Q: The target is a bacterial cytidine deaminase: MAGIDRLNDDELIKEALRVLGNAYAPYSRFPVGAVVETEVGVFEGVNVENASYGLTICAERIAIGAAVTAGAREVRTVAVASTSSPPASPCGACRQVIAEFGGGARVLLVNQRGERVETSIEALLPDSFSFDPPPAREGGRS

The starting binder is an antibody Fv: VH: QVQLVQSGAEVKKPGASVKVSCKASGYTFTHGYIHWVRQAPGQGLEWMGYILISSDLKKYNEKFRGKATMTSDTSASTAYMELSSLRSDDTAVYYCARETTDSTGMAYWGQGTTVTVSS VL: DIVMTQSPSTLSASVGDRVTITCKASQDVLDWFAWYQQKPGKAPKLLISDADSLASGVPSRFSGSGSGTEFTLTISSLQPDDFATYFCQQGFGTPFTFGQGTKLEIK

Predicted complex (target, then binder):
């Protein structure tokens, strides 16, 4: 596999916008799609809301959960797609989860109007909480 | 000039499998999507799935999960679709099509591969 | 699944006519929407991308409009080459889906 193809931002952005159409967001009516590029591949997530509001899961966390299940340990790029203007940023919980796996991760925020914001997890969470293993690594709680 | 050239027509018996190829040229194969679309005789178009070639990310229409397997070989600039456990209602023309990253729509199509399943 | 419903299913028209074909989506698909033309024995040909963008090499008599749940393909002055079947397609939510088709026949 050519490593340069895994860095094509336009493809990550289009897939994030595209997967957004599968979000389950009947309560907020605010669908979010996310795509993460890792050392083992590309993974997707959409927000999955629940009538019990504390059980709602963000798109970014679902994408990272899928990636880690497949063996990923390094998140390189996260693309987050929403319907808002300006494009929505990850919530604090999602920022902390991204930082656990990629302290240098690039974050691409997009919407269907073609607006793009490029930032980094370092910029979004400048003093992220972390521990060295062992004991078990703690990236903090959100 | 972008071209997608598919393998030739196939006649199969029920229970067999078939692997249709789609060889791409005229663009960087690892850029964009390859879709598979079928058209049964006298019927409309039905989306089967896509591969985002650069990442090998695959999406299947759930109707074809377990029936169709999409793969690619980037060294040969070729996408494949294998259909398993063929039945007579799998008789159709199968198209591969390229979608670019900057617009919605399959701009480039293969010529189609007719798969006929008969006992 | 997002259901795409075209109207009419069959349209009879003469060379020079202005025709419209409509497509309704069962859900909002934004402008992630395309129109295709297909002639017998041939692969579909992309006419309109992103609801209203004319694809390369497509004559300017073709135009698309709409967003969200309602879309229209217009041919301003039919030519003999335009008698074909037309399909709409949403590319917003998987599975992607096509309309059932509109057959445009010579009157």
């Amino acid at each position: 596999m050519a490593g340069i193809d895994r860095l094509n931002d336009d493809e990550l952005i289009k897939e994030a916008l595209r997967v957004l159409g599968n979000a389950y967001a009947p309560y907020s009516r605010f669908p979010v799609g996310a795509v993460v590029e890792t050392e083992v591949g590309v993974f997707e997530g959409v927000n999955v809301e629940n009538a019990s509001y504390g059980l709602t899961i963000c798109a970014e966390r679902i994408a990272i959960g899928a990636a880690v299940t497949a063996g990923a340990r390094e998140v390189r790029t996260v693309a987050v797609a929403s319907t808002s203007s300006p494009p929505a940023s990850p919530c604090g919980a999602c920022r902390q989860v991204i930082a656990e796996f990629g302290g240098g991760a690039r974050v691409l925020l997009v919407n269907q109007r073609g607006e793009r914001v490029e930032t980094s997890i370092e910029a979004l969470l400048p003093d992220s909480f972390s521990f060295d293993p062992p004991p078990a690594r703690e990236g903090g709680r959100s | 000039q972008v071209q997608l050239v598919q393998s030739g027509a196939e006649v199969k018996k029920p229970g067999a499998s078939v692997k249709v190829s789609c060889k791409a040229s005229g663009y960087t194969f690892t850029h964009g999507y390859i879709h598979w679309v079928r058209q049964a005789p006298g019927q409309g178009l039905e989306w089967m799935g896509y591969i985002l070639i650069s990442s090998d990310l695959k999406k299947y229409n759930e109707k074809f999960r377990g029936k169709a397997t999409m793969t690619s070989d980037t060294s040969a600039s070729t996408a494949y679709m294998e259909l398993s456990s063929l039945r007579s209602d799998d008789t159709a023309v199968y198209y591969c099509a390229r979608e670019t990253t900057d617009s919605t729509g399959m701009a480039y199509w293969g010529q189609g591969t007719t798969v006929t399943v008969s006992s | 699944d997002i259901v795409m419903t075209q109207s009419p299913s069959t349209l009879s028209a003469s060379v020079g006519d202005r025709v419209t074909i409509t497509c309704k989506a069962s859900q909002d698909v934004l402008d992630w929407f395309a129109w295709y033309q297909q002639k017998p024995g041939k692969a579909p040909k992309l006419l309109i991308s992103d609801a209203d963008s004319l694809a390369s090499g497509v004559p300017s008599r073709f135009s698309g409009s709409g967003s969200g749940t309602e879309f229209t393909l217009t041919i301003s002055s039919l030519q003999p080459d335009d008698f074909a079947t037309y399909f709409c397609q949403q590319g917003f939510g998987t599975p992607f889906t096509f309309g059932q088709g509109t057959k445009l026949e010579i009157k």

How does it sit on the target?

A: Every structure and binding verdict here comes from a computed interface, not a measurement. Numbering runs sequentially along each chain. HC and LC mark the binder's heavy and light chains, and unmarked residues are the target's.

The Fv lies against a charged helix. HC Gly32 and HC Ser54 hydrogen-bond to Glu11, and HC Tyr33 and HC Tyr50 to Glu15. HC Lys59 forms salt bridges with Glu15 and Glu44, and HC Glu99 with Lys14 and Arg18. LC Trp32 covers Lys14, Leu17 and Arg18, while CDR-L3 reaches along to Asn22.

Q: What does HC threonine 101 to valine do?

A: This CDR-H3 threonine rests against Glu11. The mutant is predicted to bind better and becomes the baseline. Valine contacts both Asp10 and Glu11, and its backbone hydrogen-bonds to Lys14, although HC Tyr50 loses its packing against Arg18. Replacing a hydroxyl with a methyl preserves the branched shape and may let the loop settle closer to the helix.

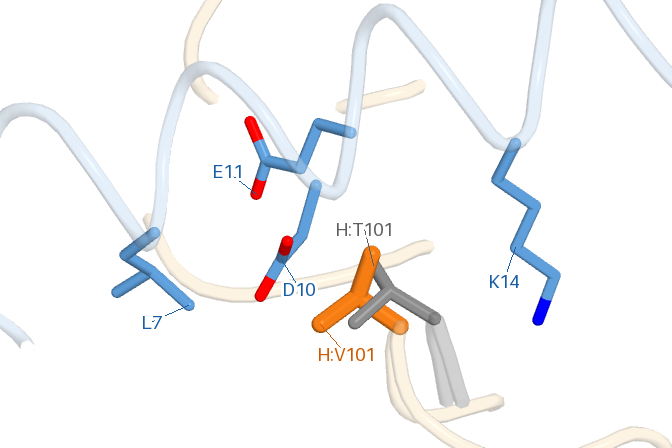
HC threonine 101 to valine near Leu7, Asp10, Glu11 and Lys14, with the old side chain gray, the new one orange and target residues blue. Only one of the repeated predictions is pictured each time, with dashes for its possible hydrogen bonds; the discussion ignores those that don't recur across predictions.

Q: And LC phenylalanine 96 to leucine?

A: The ring, in CDR-L3, lies against Arg18. The ranking hardly moves, so the baseline stays. Leucine only grazes Arg18, but HC Tyr50 regains its contact there, which may compensate.

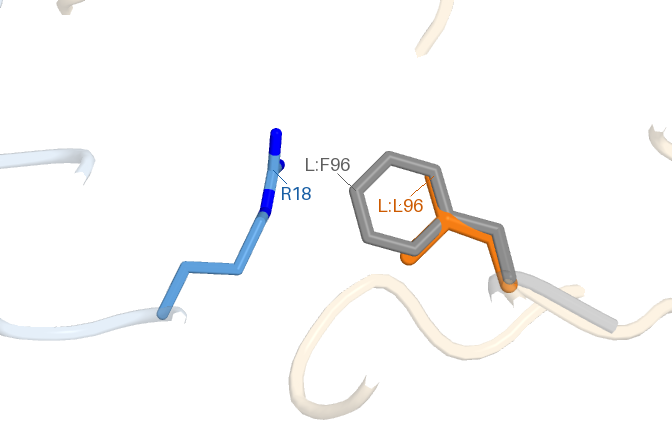
LC phenylalanine 96 to leucine beside target Arg18.

Q: What about HC histidine 31 to serine?

A: In the baseline, this CDR-H1 histidine leans on Leu7. Predicted binding is about the same, and histidine is retained. Serine makes only glancing contact with Leu7 and Glu11, suggesting that the ring's packing contributes little.

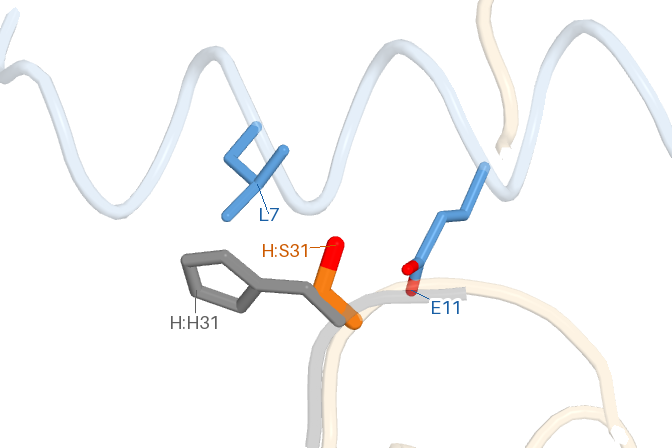
HC histidine 31 to serine beside target Leu7 and Glu11.

Q: How does LC phenylalanine 92 to leucine fare?

A: This CDR-L3 phenylalanine sits against Gly21. The mutant ranks higher and is carried forward. Leucine merely brushes Leu17 and Arg18, so the contacts do not explain the gain. A smaller nonpolar side chain may simply be easier to accommodate.

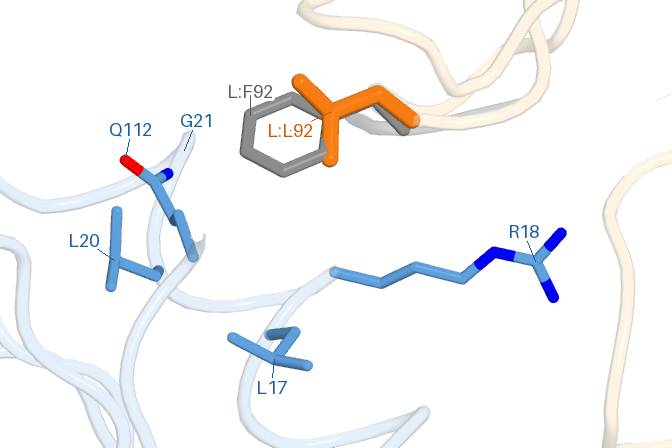
LC phenylalanine 92 to leucine among target Leu17, Arg18, Leu20, Gly21 and Gln112.

Q: Suppose HC leucine 52 to alanine, HC lysine 59 to tyrosine, HC glutamate 99 to glutamine and LC phenylalanine 96 to serine come together?

A: HC Leu52 contacts Glu11 and LC Phe96 contacts Arg18. HC Lys59 pairs with Glu15 and Glu44, and HC Glu99 with Lys14 and Arg18. The combination is predicted to bind far worse and is dropped. It cannot be placed reliably on the target, so its contacts are unknown. Removing both charges while shrinking two nonpolar side chains plausibly costs too much, but no single substitution can be blamed.

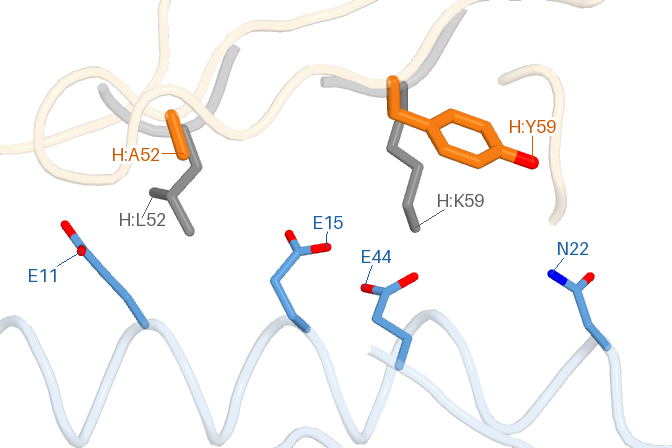
HC lysine 59 to tyrosine and HC leucine 52 to alanine, overlaid on the baseline's pose, with target Glu11, Glu15, Asn22 and Glu44.

Q: What happens with LC leucine 30 to phenylalanine?

A: This CDR-L1 leucine touches Gln112, in a target loop. The mutant ranks about level with the baseline and is not kept. Phenylalanine meets the same residue, so its extra bulk apparently adds little.

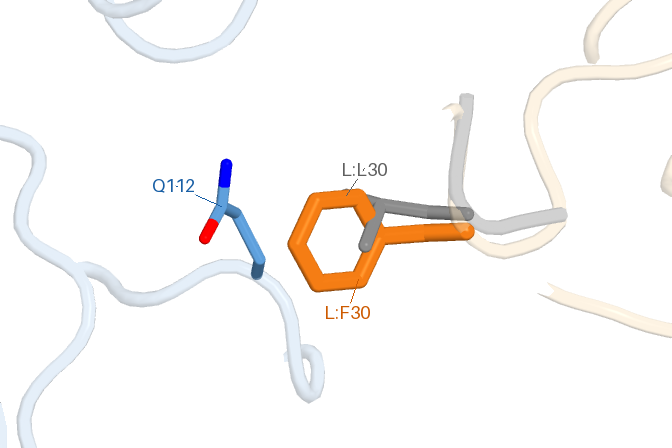
LC leucine 30 to phenylalanine beside target Gln112.

Q: And LC leucine 92 to lysine?

A: The leucine is in light contact with Leu17 and Arg18. With lysine the design ranks lower, so leucine stays. Lysine skims Arg18 and Gln112, and LC Trp32 loses its packing against Lys14. A positive charge is probably unwelcome so near Arg18.

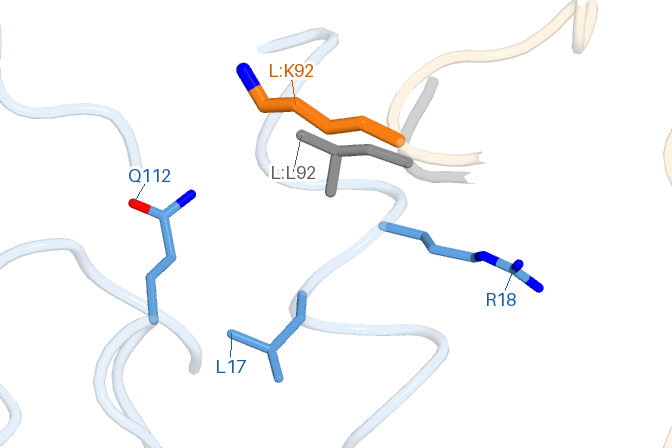
LC leucine 92 to lysine near target Leu17, Arg18 and Gln112.

Q: What does HC leucine 52 to histidine do?

A: This CDR-H2 leucine lies against Glu11. Predicted binding is far worse, and the baseline stands. Histidine contacts Leu7 and Glu11 and hydrogen-bonds to the latter, while HC Ser55 reaches Leu7 and LC Leu92 reaches Gly21. However, the backbone bond from HC Gly32 to Glu11 disappears, as does the packing of HC His31 against Leu7 and HC Tyr50 against Glu15. The polar ring seems to make its own contacts at the expense of more useful ones nearby.

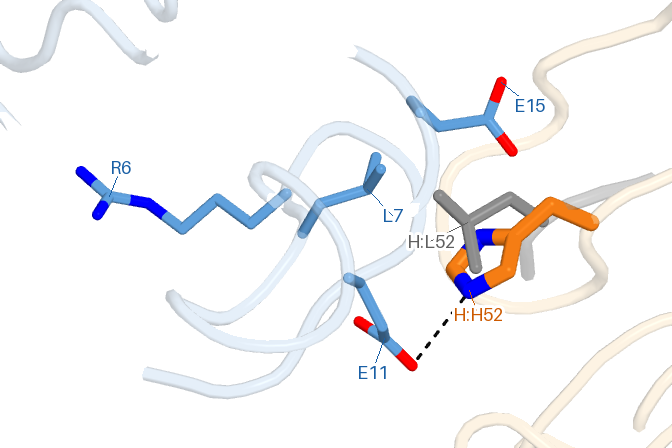
HC leucine 52 to histidine among target Arg6, Leu7, Glu11 and Glu15.

Q: How about HC threonine 104 to tryptophan?

A: This CDR-H3 threonine only just reaches Lys14. The mutant is predicted to bind worse and is set aside. Tryptophan lies across Lys14 and Arg18, HC Tyr50 gains contact with Arg18, and LC Leu92 with Gly21. Yet HC Val101 loses its backbone bond to Lys14, so the large ring may disturb how the loop holds that lysine.

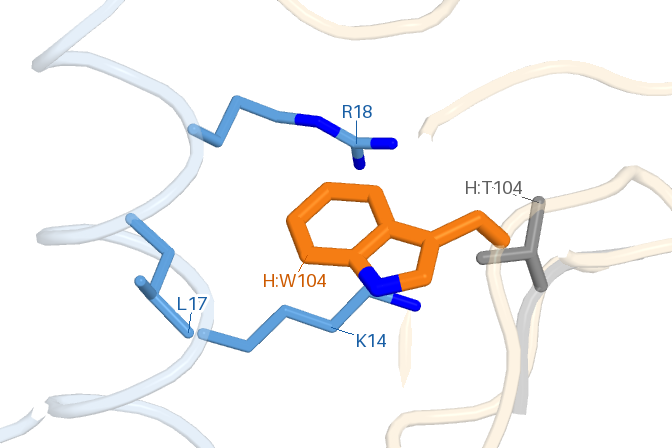
HC threonine 104 to tryptophan near target Lys14, Leu17 and Arg18.

Q: What comes of combining HC serine 103 to isoleucine, HC threonine 104 to asparagine, LC leucine 30 to phenylalanine and LC phenylalanine 96 to leucine?

A: Beforehand, HC Ser103 bonds to Lys14 through its backbone, HC Thr104 grazes that lysine, LC Leu30 touches Gln112 and LC Phe96 touches Arg18. This mutant ranks higher, and all four substitutions enter the baseline.

HC Ile103 keeps the backbone bond, and HC Asn104 adds a hydrogen bond to Lys14. LC Phe30 spreads over Leu20, Thr83 and Gln112, while LC Leu96 scarcely meets Arg18. Elsewhere, HC Tyr50 packs against Arg18, LC Leu92 contacts Gly21, and LC Gln27 bonds to the Gly21 backbone. Both LC substitutions are neutral alone, which points to the HC pair or a joint effect. Asparagine's amide suits a lysine partner, but its contribution is not isolated.

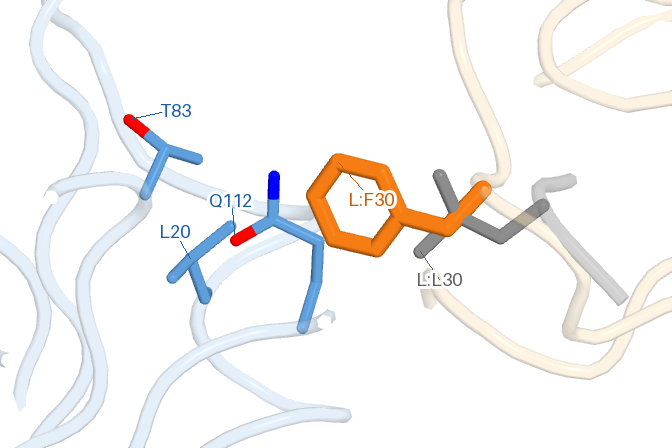
LC leucine 30 to phenylalanine with target Leu20, Thr83 and Gln112.

Q: And LC leucine 92 to valine?

A: The leucine now rests on Gly21. The prediction is essentially unchanged, so leucine remains. Valine lightly touches Leu17, Arg18 and Gly21. HC Leu52 takes over contact with Leu7 from HC His31, and HC Glu99 gains packing against Lys14. Either aliphatic side chain appears to fit.

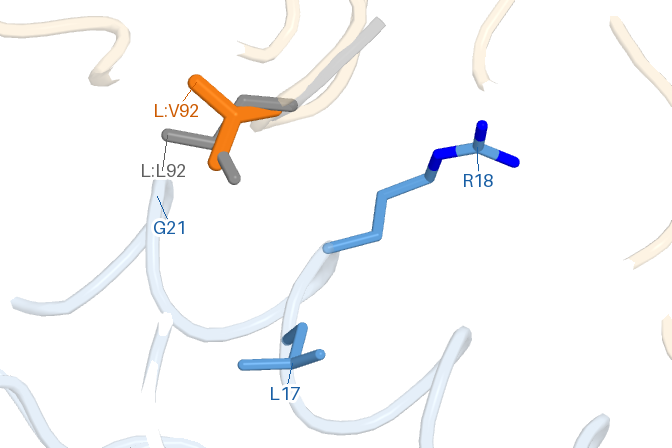
LC leucine 92 to valine near target Leu17, Arg18 and Gly21.

Q: What about HC lysine 59 to isoleucine?

A: This CDR-H2 lysine forms the salt bridges to Glu15 and Glu44. The mutant ranks about the same and is not adopted. Isoleucine loses both bridges and hardly reaches Glu44. Perhaps they do little more than repay the cost of pulling charges from water, especially as Glu15 has tyrosine partners too.

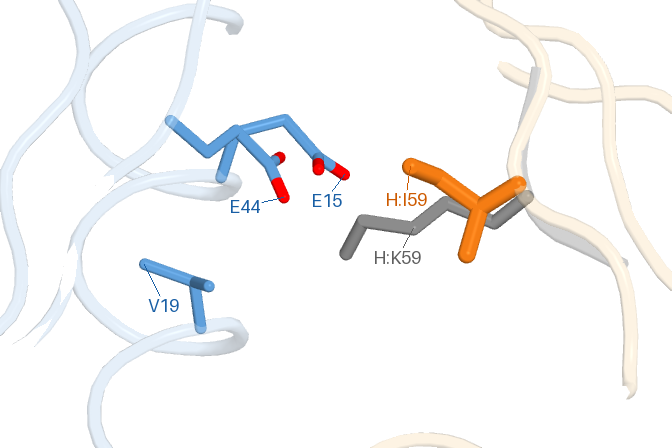
HC lysine 59 to isoleucine near target Glu15, Val19 and Glu44.

Q: How does LC phenylalanine 30 to serine fare?

A: The ring covers Leu20, Thr83 and Gln112. Predicted binding holds steady, and the baseline keeps phenylalanine. Serine retains only faint contact with Gln112. The bond from LC Gln27 to Gly21 goes, as does the side-chain bond from LC Thr94 to Asn22. In exchange, HC Tyr50 hydrogen-bonds to Arg18, LC Gly93 forms a backbone-to-backbone bond with Arg18, and HC Lys59 packs against Glu44. These shifts may offset the losses, and the ring looks dispensable.

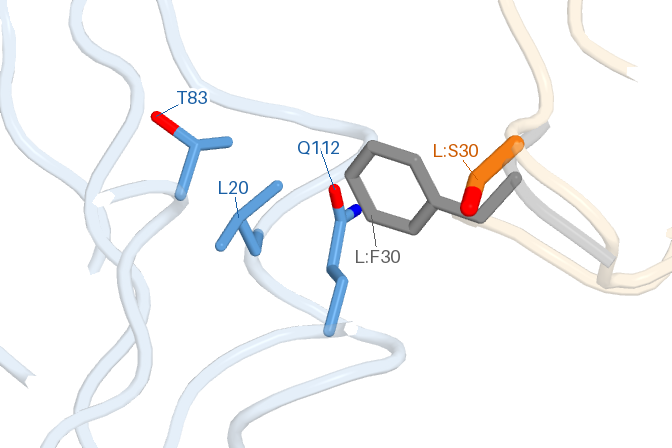
LC phenylalanine 30 to serine with target Leu20, Thr83 and Gln112.

Q: What if HC tyrosine 50 to leucine, HC lysine 59 to arginine, HC valine 101 to tyrosine and LC glycine 93 to asparagine are combined?

A: HC Tyr50 bonds to Glu15 and lies against it and Arg18, while HC Lys59 bridges Glu15 and Glu44. HC Val101 contacts Asp10 and Glu11 and bonds to Lys14. LC Gly93 skims Arg18, Gly21 and Asn22. The mutant ranks far lower and is discarded.

HC Leu50 keeps only Arg18. HC Arg59 preserves both bridges and adds Val19, HC Tyr101 lies on Leu7 and Asp10 without the Lys14 bond, and LC Asn93 brushes Arg18 and Gly21. HC Leu57 gains contact with Glu44 and LC Thr94 with Arg18. However, HC Tyr33 stops packing against Glu15, and the bonds from HC Asn104 to Lys14 and LC Gln27 to Gly21 vanish. Poorer support for Lys14 and Glu15 is a likely cause, though the substitutions' effects cannot be separated.

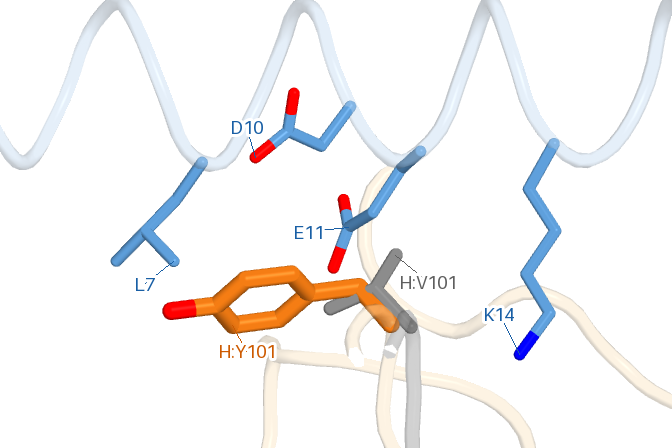
HC valine 101 to tyrosine near target Leu7, Asp10, Glu11 and Lys14.

Q: Which design is best overall?

A: It carries HC Val101, HC Ile103, HC Asn104, LC Phe30, LC Leu92 and LC Leu96. It is predicted to bind far better than the start, with a confidently modelled interface. Its sequence is: VH: QVQLVQSGAEVKKPGASVKVSCKASGYTFTHGYIHWVRQAPGQGLEWMGYILISSDLKKYNEKFRGKATMTSDTSASTAYMELSSLRSDDTAVYYCARETVDINGMAYWGQGTTVTVSS VL: DIVMTQSPSTLSASVGDRVTITCKASQDVFDWFAWYQQKPGKAPKLLISDADSLASGVPSRFSGSGSGTEFTLTISSLQPDDFATYFCQQGLGTPLTFGQGTKLEIK

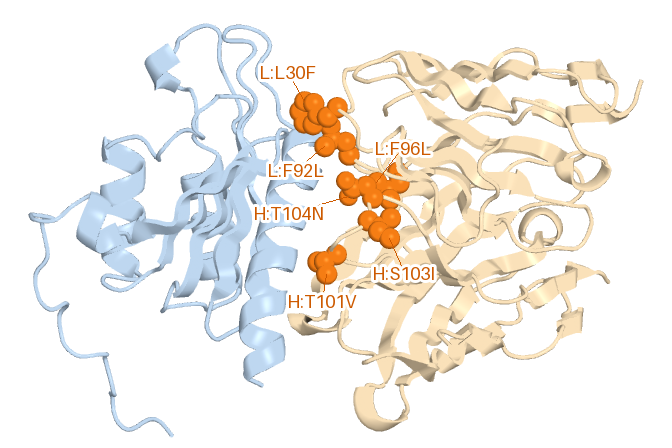
The whole final complex, with the target pale blue, the binder pale orange and side chains that differ from the start as orange spheres.

Q: So what does this target want from a binder?

A: The predictions favor well-placed polar partners for Glu11, Lys14, Glu15 and Arg18. CDR-H3 surrounds Lys14 with backbone hydrogen bonds, helped by a compact valine at HC 101 and possibly by asparagine at HC 104. The best design also keeps leucine at HC 52 beside Glu11, tyrosines at HC 33 and HC 50 for Glu15, an acid at HC 99 for Lys14 and Arg18, and tryptophan at LC 32 across the helix. Of those, only the leucine is tested alone. At LC 92, a modest aliphatic side chain is preferred.

HC 31, HC 59, LC 30 and LC 96 tolerate the single substitutions tried. The predictions disfavor lysine at LC 92, histidine at HC 52, tryptophan at HC 104, and stripping several partners from the charged helix at once. Extra contacts appear to be a poor trade when they cost a backbone hydrogen bond to Glu11 or Lys14.